# Minibinder design against a RadC family protein

The target is a RadC family protein from Ligilactobacillus faecis, possibly a single domain of it. The site is a mostly helical surface with both nonpolar and charged side chains.

Target sequence: MDLSKSGELRQKVNNYGAKQLEDAELLYLILAGIGTRSAEIFVKKYFEQHKFLGELCYYYKQDLVKSTLNETKQAQLLALAEFTRRYQSYARLTFGQFCSSKILGDYLVKRFGLQKQEKLWGIYLDTKNQLIAVEELFVGTLNAATVHPREVLGTALKYAAARFIVAHNHPSGQLEPSPNDIALTKRLKVCGEILGIPLLDHIIIGKDAYLSFSEAKILIN

Starting design, a 67-residue minibinder: MSREERLRRIRRLENRLERVEKMMEESGDSPSSSSDSSGTPPGYSPEILEEAAEIAEDFIEYLRKKL

Predicted structure:
């Protein structure tokens, strides 16, 4: 790897933000301080075995026995793995169990109500209805041609979600579901039924309020 | 994720895929989108069944590569 790779990635972060980095680039940039060759080798091996950065939460010292990383580099990687585990604990404490559409809806309005672009999020839950992840799945106007069950349910499978919720914002603040919103929800509900990962709700996020399909008895009881 | 957990999840998805394939056979044998009688789930469209099958197949392949 040439000497400018870290510099290029830092420039990309400074100019466009870390969200613009691919997962491998992000992990490489974090690890490059321990040696660029060691970082490159580790990142390549990691993504041969794992798909998601979050799988770092499963790394302990025994998982590095066959690694070429020295003790200092191993300590840095294990610290990153521990940070990942602590973030998961923080997320569980912050979100708790979603036991009502009001708790979730109020949270989503607070977090996403001021978004200027229409976006869709998947909210993935375990068998105890505890939050696993909130994932931004799509940016732009929602319709069946742009949002596919593959993205929504594929992500659910990768998180081992037992059930899911979808949410999207209306930048106008209007809460009434569009015909496209209803059509998308029908497809996701049916696909979820088939795959055994039920859709629990669809939340429309306005500026100061939300509409829950479940509360409104639209498609979802 | 352990090897045993991956295998358990694969088996679970394979069971779902088998049910989807059975539903696709029943849809193909019967042009009965018009025969979707009250009390039974409406026949899932062939497009949704195929989409669900593809999602399951892709993830089974992903898990098998991790074994």
């Amino acid at each position: 790897m040439d000497l400018s790779k870290s510099g290029e990635l830092r420039q990309k972060v400074n100019n466009y933000g870390a969200k613009q980095l691919e997962d491998a680039e992000l992990l490489y940039l974090i690890l490059a301080g321990i040696g660029t060759r060691s970082a490159e080798i580790f990142v390549k091996k990691y993504f041969e075995q794992h798909k998601f950065l979050g799988e770092l939460c499963y790394y302990y010292k025994q998982d590095l026995v066959k690694s070429t990383l020295n003790e200092t580099k191993q300590a840095q990687l294990l610290a990153l793995a521990e940070f990942t585990r602590r973030y998961q604990s923080y997320a569980r404490l912050t979100f708790g169990q979603f036991c009502s559409s009001k708790i979730l809806g109020d949270y989503l309005v607070k977090r996403f109500g001021l978004q200027k672009q229409e976006k869709l999020w998947g909210i993935y839950l375990d068998t105890k209805n505890q939050l696993i992840a909130v994932e931004e799945l799509f940016v732009g106007t929602l319709n069946a041609a742009t949002v596919h069950p593959r993205e929504v349910l594929g992500t659910a499978l990768k998180y081992a979600a037992a059930r899911f919720i979808v949410a999207h914002n209306h930048p106008s603040g209007q809460l009434e579901p569009s015909p496209n919103d209803i059509a998308l929800t029908k497809r996701l509900k049916v696909c979820g039924e088939i795959l055994g990962i039920p859709l629990l709700d669809h939340i429309i996020i306005g500026k100061d309020a939300y509409l829950s399909f479940s509360e409104a008895k639209i498609l979802i009881n | 994720m352990s090897r045993e957990e991956r295998l358990r999840r694969i088996r679970r998805l394979e069971n779902r895929l088998e049910r989807v394939e059975k539903m696709m056979e029943e849809s193909g044998d019967s042009p009965s989108s018009s025969s979707d009688s009250s009390g039974t789930p409406p026949g899932y469209s062939p497009e949704i069944l195929e989409e669900a099958a593809e999602i399951a197949e892709d993830f089974i392949e992903y898990l098998r590569k991790k074994l």

The site centres on target stretches H148 to A160 and R187 to G196, which the binder meets with two helices and the loop between them. Residues numbered above 67 belong to the target, and lower numbers belong to the binder unless marked otherwise. Each mutant is made from and compared with the parent, the best design so far. All structures and effects on binding come from computer predictions of the interface, not from measurements.

1. The replacements are I48->V, E54->F and A56->S, all in helix 2. I48 rests on target R187, V190 and C191, E54 forms a salt bridge with R150, and A56 grazes L195. The mutant comes out far behind in the prediction. V48 reaches only V190, and F54 lies against R150 with no charge to offer. D58 also loses its bridge to R150, while L13 and A52 slip off L157 and L195. Leaving the arginine without acidic partners is a likely cost.

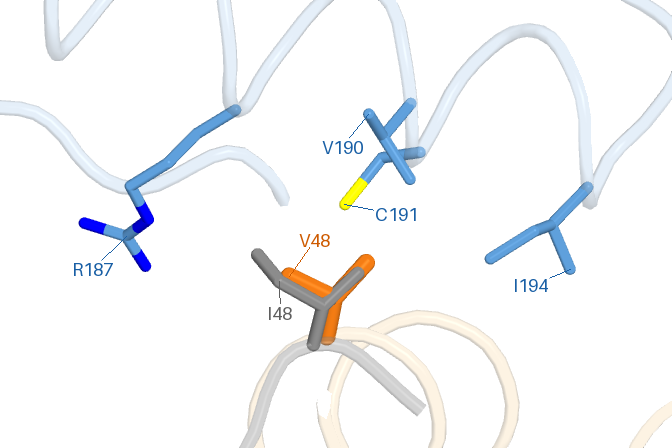
I48->V near target R187, V190, C191 and I194, with the old side chain gray, the new one orange and target residues blue. The close-ups each come from a single predicted structure, whose polar contacts are dashed; a bond that most other predictions lack is treated as absent in the text.

2. This mutant combines R16->E, Y44->R and K66->Y. In helix 1, R16 hydrogen-bonds to the I194 backbone and touches L195. Loop residue Y44 covers V190 and I194 and hydrogen-bonds to E193, while K66 in helix 2 brushes target Q49 and H50. Predicted binding is greatly reduced. E16 only skims I194, Y66 has no lasting contact, and L13 leaves L157, although V20 reaches I194. R44 pairs with E193, but that salt bridge probably cannot make up for the lost nonpolar packing.

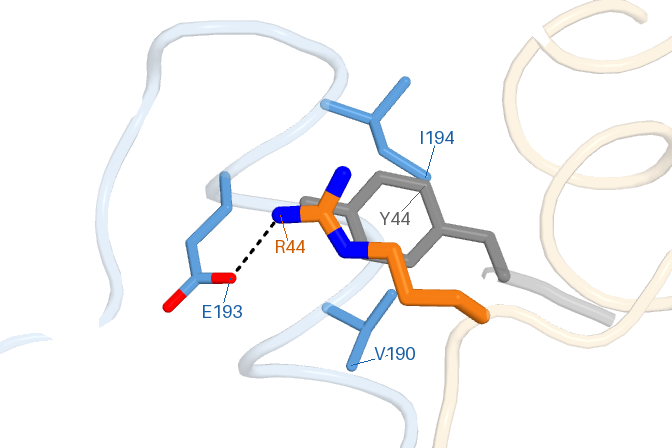
Y44->R beside target V190, E193 and I194.

3. Helix 2 receives E51->A, I55->L and D58->E. E51 touches P149 and pairs with R187, I55 nestles among P149, R150, L153 and L195, and D58 pairs with R150. The prediction puts this mutant well behind the parent. E58 keeps the salt bridge, but A51 merely grazes H148, L55 retains only R150, and L13 leaves L157. Leucine branches farther from the backbone than isoleucine and may fit this hollow poorly.

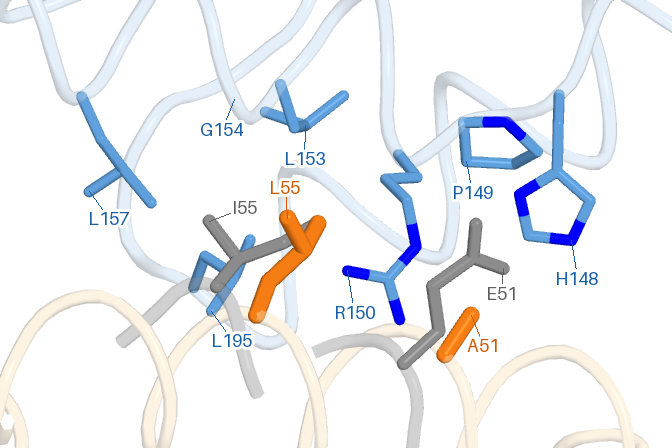
I55->L and E51->A with target H148, P149, R150, L153 and L195.

4. Here S34->G and P42->T accompany E54->D. The two loop residues have no stable target contact, and E54 pairs with R150. Predicted binding is essentially unchanged, and the parent stays. G34 and T42 remain off the interface and D54 keeps the bridge, suggesting that charge matters more than length at position 54.

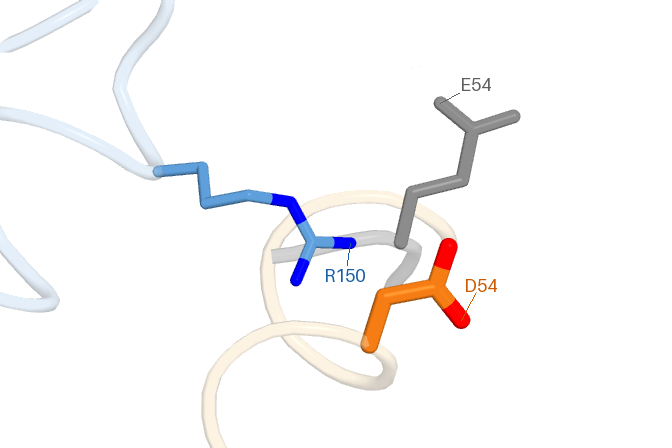
E54->D next to target R150.

5. The mutant carries R9->D, I55->K and Y62->R. R9 in helix 1 hydrogen-bonds to the L157 backbone and leans on A160, I55 fills its hollow, and Y62 in helix 2 lightly touches target E55. It comes out far behind in the prediction. The binder cannot be placed reliably, so its new contacts are unknown. Putting a charged lysine between L153 and L195 is one plausible cause.

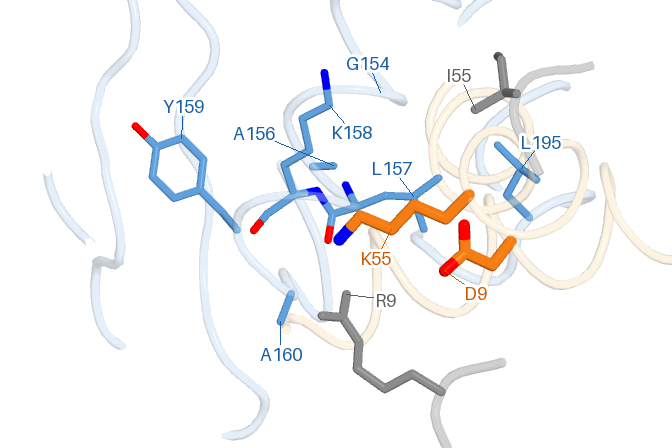
I55->K and R9->D laid onto the parent's pose, near target L157, K158, A160 and L195.

6. F59->T and Y62->W alter the far end of helix 2. F59 lies on L157 and K158, while Y62 just reaches target E55. Predicted binding is improved, and this mutant becomes the parent. T59 keeps L157 and W62 takes over K158. R9 gains a hydrogen bond to the K158 backbone, and V20 and I48 both meet I194. The broad indole suits the long lysine side chain, and the smaller threonine may let the helices settle, though neither replacement is tested alone.

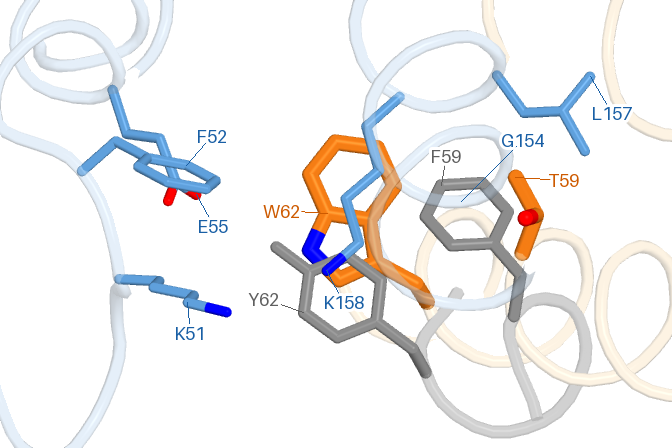
F59->T and Y62->W with target E55, G154, L157 and K158.

7. The replacements are D29->E, I48->Q and E51->V. D29 in helix 1 is off the interface. I48 now contacts V190, C191 and I194, and E51 touches P149, hydrogen-bonds to H148 and pairs with R187. The mutant comes out ahead in the prediction, and all three replacements are carried forward. E29 stays clear of the target, Q48 touches only V190, and V51 only P149. Valine is a reasonable partner for a proline ring, but the sparser contacts do not explain the gain.

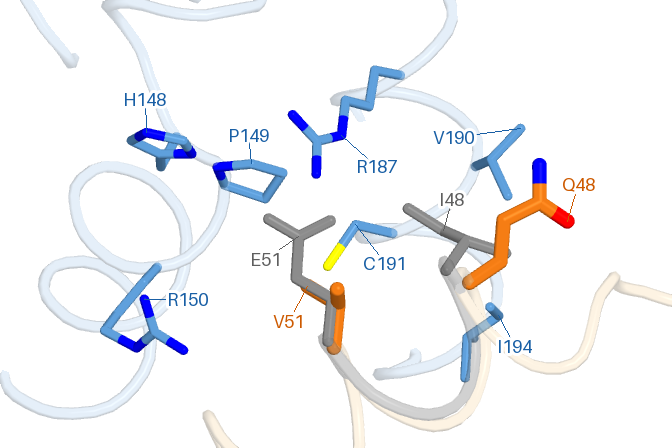
E51->V and I48->Q among target H148, P149, R187, V190, C191 and I194.

8. This mutant has M1->Y, R9->T and A52->L. The N-terminal M1 brushes target Y58 and Y60. R9 bonds to the backbone of L157 and K158 and touches A160, and A52 in helix 2 sits against I194 and L195. Predicted binding is sharply reduced. No trustworthy pose emerges. Threonine may be too short to reach the target backbone, and leucine may crowd the spot that alanine fits.

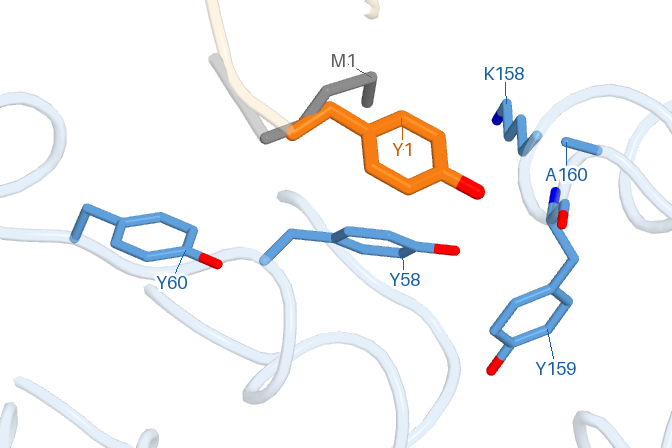
M1->Y laid onto the parent's pose, near target Y58, Y60 and Y159.

9. V20->I in helix 1 joins D58->E and L63->Y in helix 2. V20 touches I194, D58 pairs with R150, and L63 has no persistent contact. In the prediction this mutant comes out ahead, making it the new parent. I20 stays on I194, and E58 adds packing to its bridge with R150. Y63 lies on K158 and hydrogen-bonds to the backbone of L157 and K158, while R9 gives up its bond to L157. The tyrosine hydroxyl and the longer acid could both contribute.

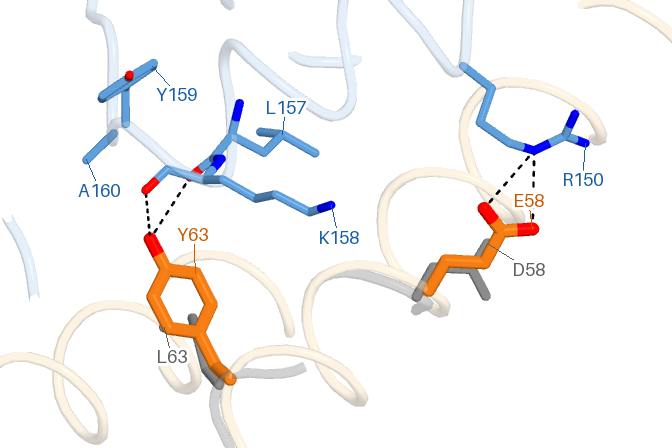
L63->Y and D58->E with target R150, L157 and K158.

10. M23->L in helix 1 and S30->A in the loop change residues with no regular target contact. Predicted binding stays about level, so neither is kept. The new side chains do not engage the target either, which probably explains the result.

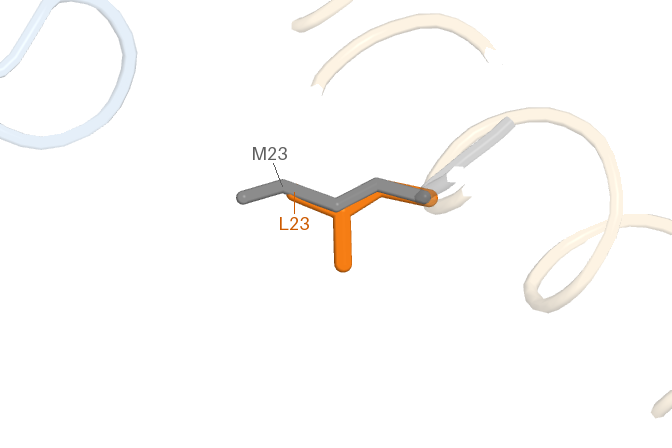
M23->L, with no target residue close enough to be drawn.

11. The loop receives S35->R, P42->T and Y44->F. Of these residues only Y44 meets the target, covering V190 and I194 and bonding to E193. The prediction is about the same, and the parent is retained. R35 and T42 make no steady contact, while F44 rests on V190, E193 and I194. The ring appears to matter more here than the hydroxyl.

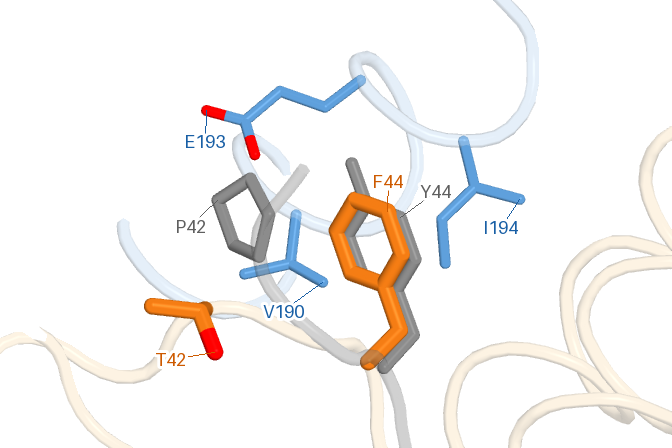
Y44->F and P42->T with target V190, E193 and I194.

12. The replacements are R9->W, I55->D and T59->M. R9 holds the K158 backbone and touches A160, I55 occupies its hollow, and T59 rests on L157. The mutant falls far behind in the prediction. Its placement is too uncertain to read contacts from. As in mutant 5, a charge at position 55 coincides with the loss of R9, and either could be responsible.

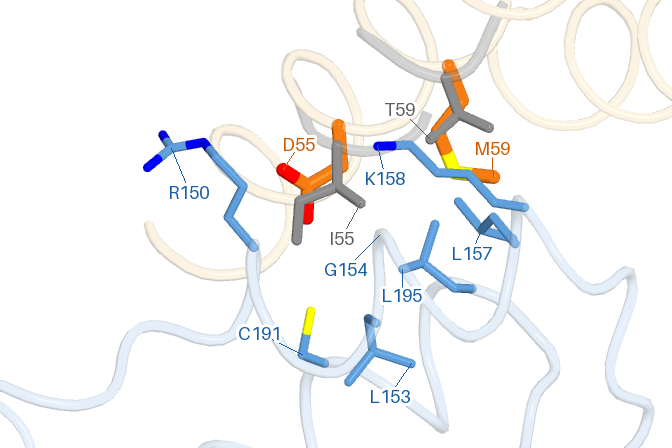
I55->D and T59->M laid onto the parent's pose, near target R150, L153, L157 and L195.

13. This mutant combines Y44->W, L49->Y and A56->S. Y44 meets V190, E193 and I194, L49 in helix 2 touches I194, and A56 skims L157 and L195. Predicted binding is much reduced. Each new residue keeps the same neighbours, but I55 loses L195. Larger rings around I194 may shift helix 2, or serine may be too polar beside the two leucines.

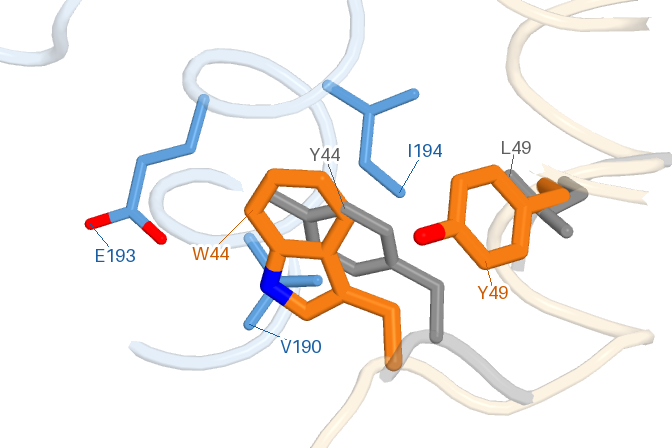
Y44->W and L49->Y around target V190, E193 and I194.

14. Aromatic side chains enter through R9->F, R16->Y and A56->Y. R9 contacts the K158 backbone and A160, R16 lies on L195, and A56 grazes L157 and L195. The prediction leaves the mutant far behind. Y56 presses on both leucines and bonds to the L195 backbone, but F9 keeps only A160 and Y16 disengages. L13 loses L157, and Y44 its bond to E193. The bulk at 56 may push helix 1 away just as the arginines' grip is removed.

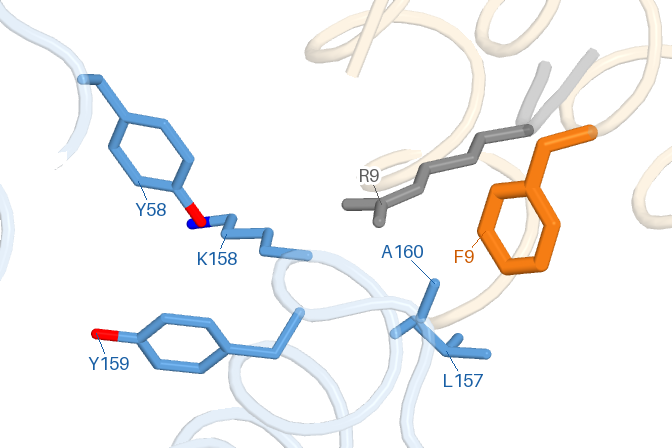
R9->F near target Y58, L157, K158 and A160.

15. The mutant carries Y44->H, I55->V and E58->M. Y44 meets V190, E193 and I194, I55 sits in its hollow, and E58 pairs with R150. Predicted binding is reduced. H44 keeps only I194, V55 no longer reaches P149, and M58 touches R150 without a salt bridge. Each replacement gives something up, so the cost may be shared.

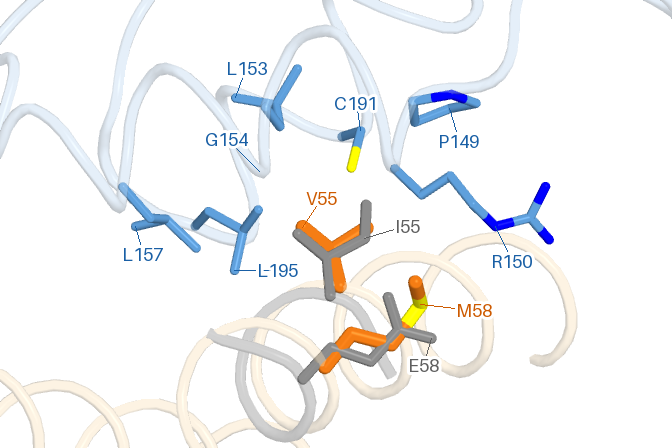
I55->V and E58->M with target P149, R150, L153 and L195.

16. Helix 2 receives A52->L and E54->R. A52 lies against I194 and L195, and E54 pairs with R150. This mutant comes out far behind in the prediction. L52 adds C191, but R54 hardly meets R150. R9 and Y44 lose their hydrogen bonds, R16 moves from L195 to I197, and T59 picks up K158. Repulsion between arginines and wedging by the leucine are both plausible.

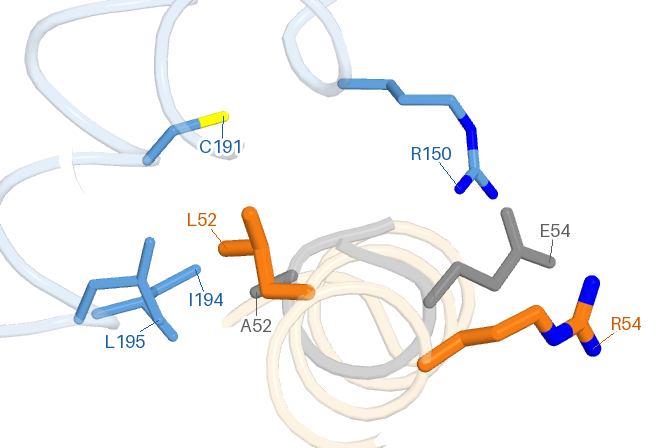
A52->L and E54->R with target R150, C191, I194 and L195.

17. The replacements are I55->L, W62->F and Y63->F. I55 fills its hollow, both rings lie on K158, and Y63 bonds to the backbone of L157 and K158. The prediction places the mutant behind the parent. Both phenylalanines stay on K158, but the bonds from position 63 vanish with the hydroxyl. L55 again touches only R150, and V51 slides from P149 to H148. The poorer fit and the missing hydrogen bonds probably both count.

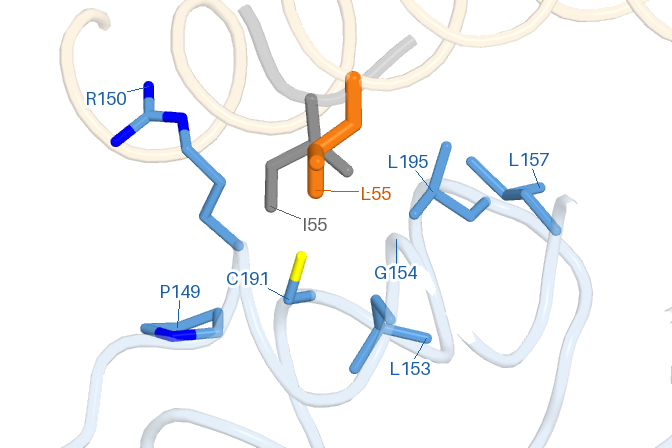
I55->L among target P149, R150, L153 and L195.

18. This mutant pairs A52->N with E58->T. A52 contacts I194 and L195, and E58 lies along R150 in a salt bridge. Predicted binding is greatly reduced. N52 adds C191, but T58 leaves the target, V51 loses P149, and both R16 and I55 lose L195. A larger, polar residue at 52 likely disturbs the nonpolar patch, while R150 is left short of an acidic partner.

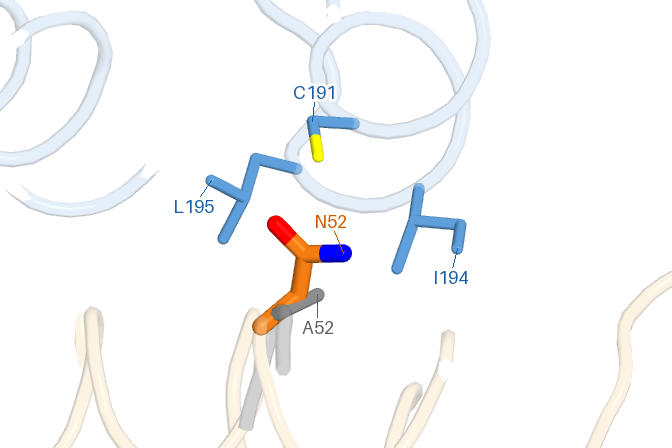
A52->N against target C191, I194 and L195.

The best design overall is mutant 9, which carries V20->I, D29->E, I48->Q, E51->V, D58->E, F59->T, Y62->W and L63->Y. It comes out far ahead of the starting design in the prediction, and its interface is modelled with confidence.

Final sequence: MSREERLRRIRRLENRLERIEKMMEESGESPSSSSDSSGTPPGYSPEQLEVAAEIAEETIEWYRKKL

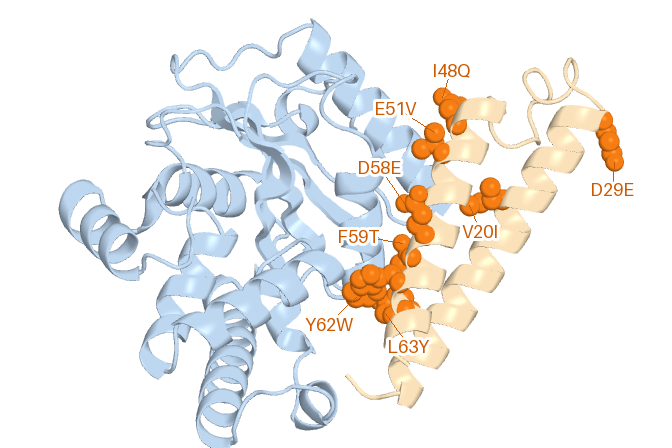
The whole final complex, with the target pale blue, the binder pale orange and side chains that differ from the start as orange spheres.

Because replacements come in groups, preferences at single positions are inferences. The predictions favor a closely fitted nonpolar centre on helix 2, with isoleucine at 55 among target P149, R150, L153 and L195, and alanines at 52 and 56. Around it, V51 meets P149, L13 and T59 cover L157, Q48 touches V190, and I20 and L49 rest on I194. Tyrosine or phenylalanine at 44 suits V190 and I194.

At the edges, the predictions favor acids at 54 and 58 facing target R150, tryptophan at 62 against K158, and tyrosine at 63 bonding to the nearby target backbone, with arginines kept at 9 and 16. They disfavor mutants that put a charge or a different shape at 55, enlarge 52 or 56 or make them polar, add bulkier rings at 44 and 49, or take an acid away from R150.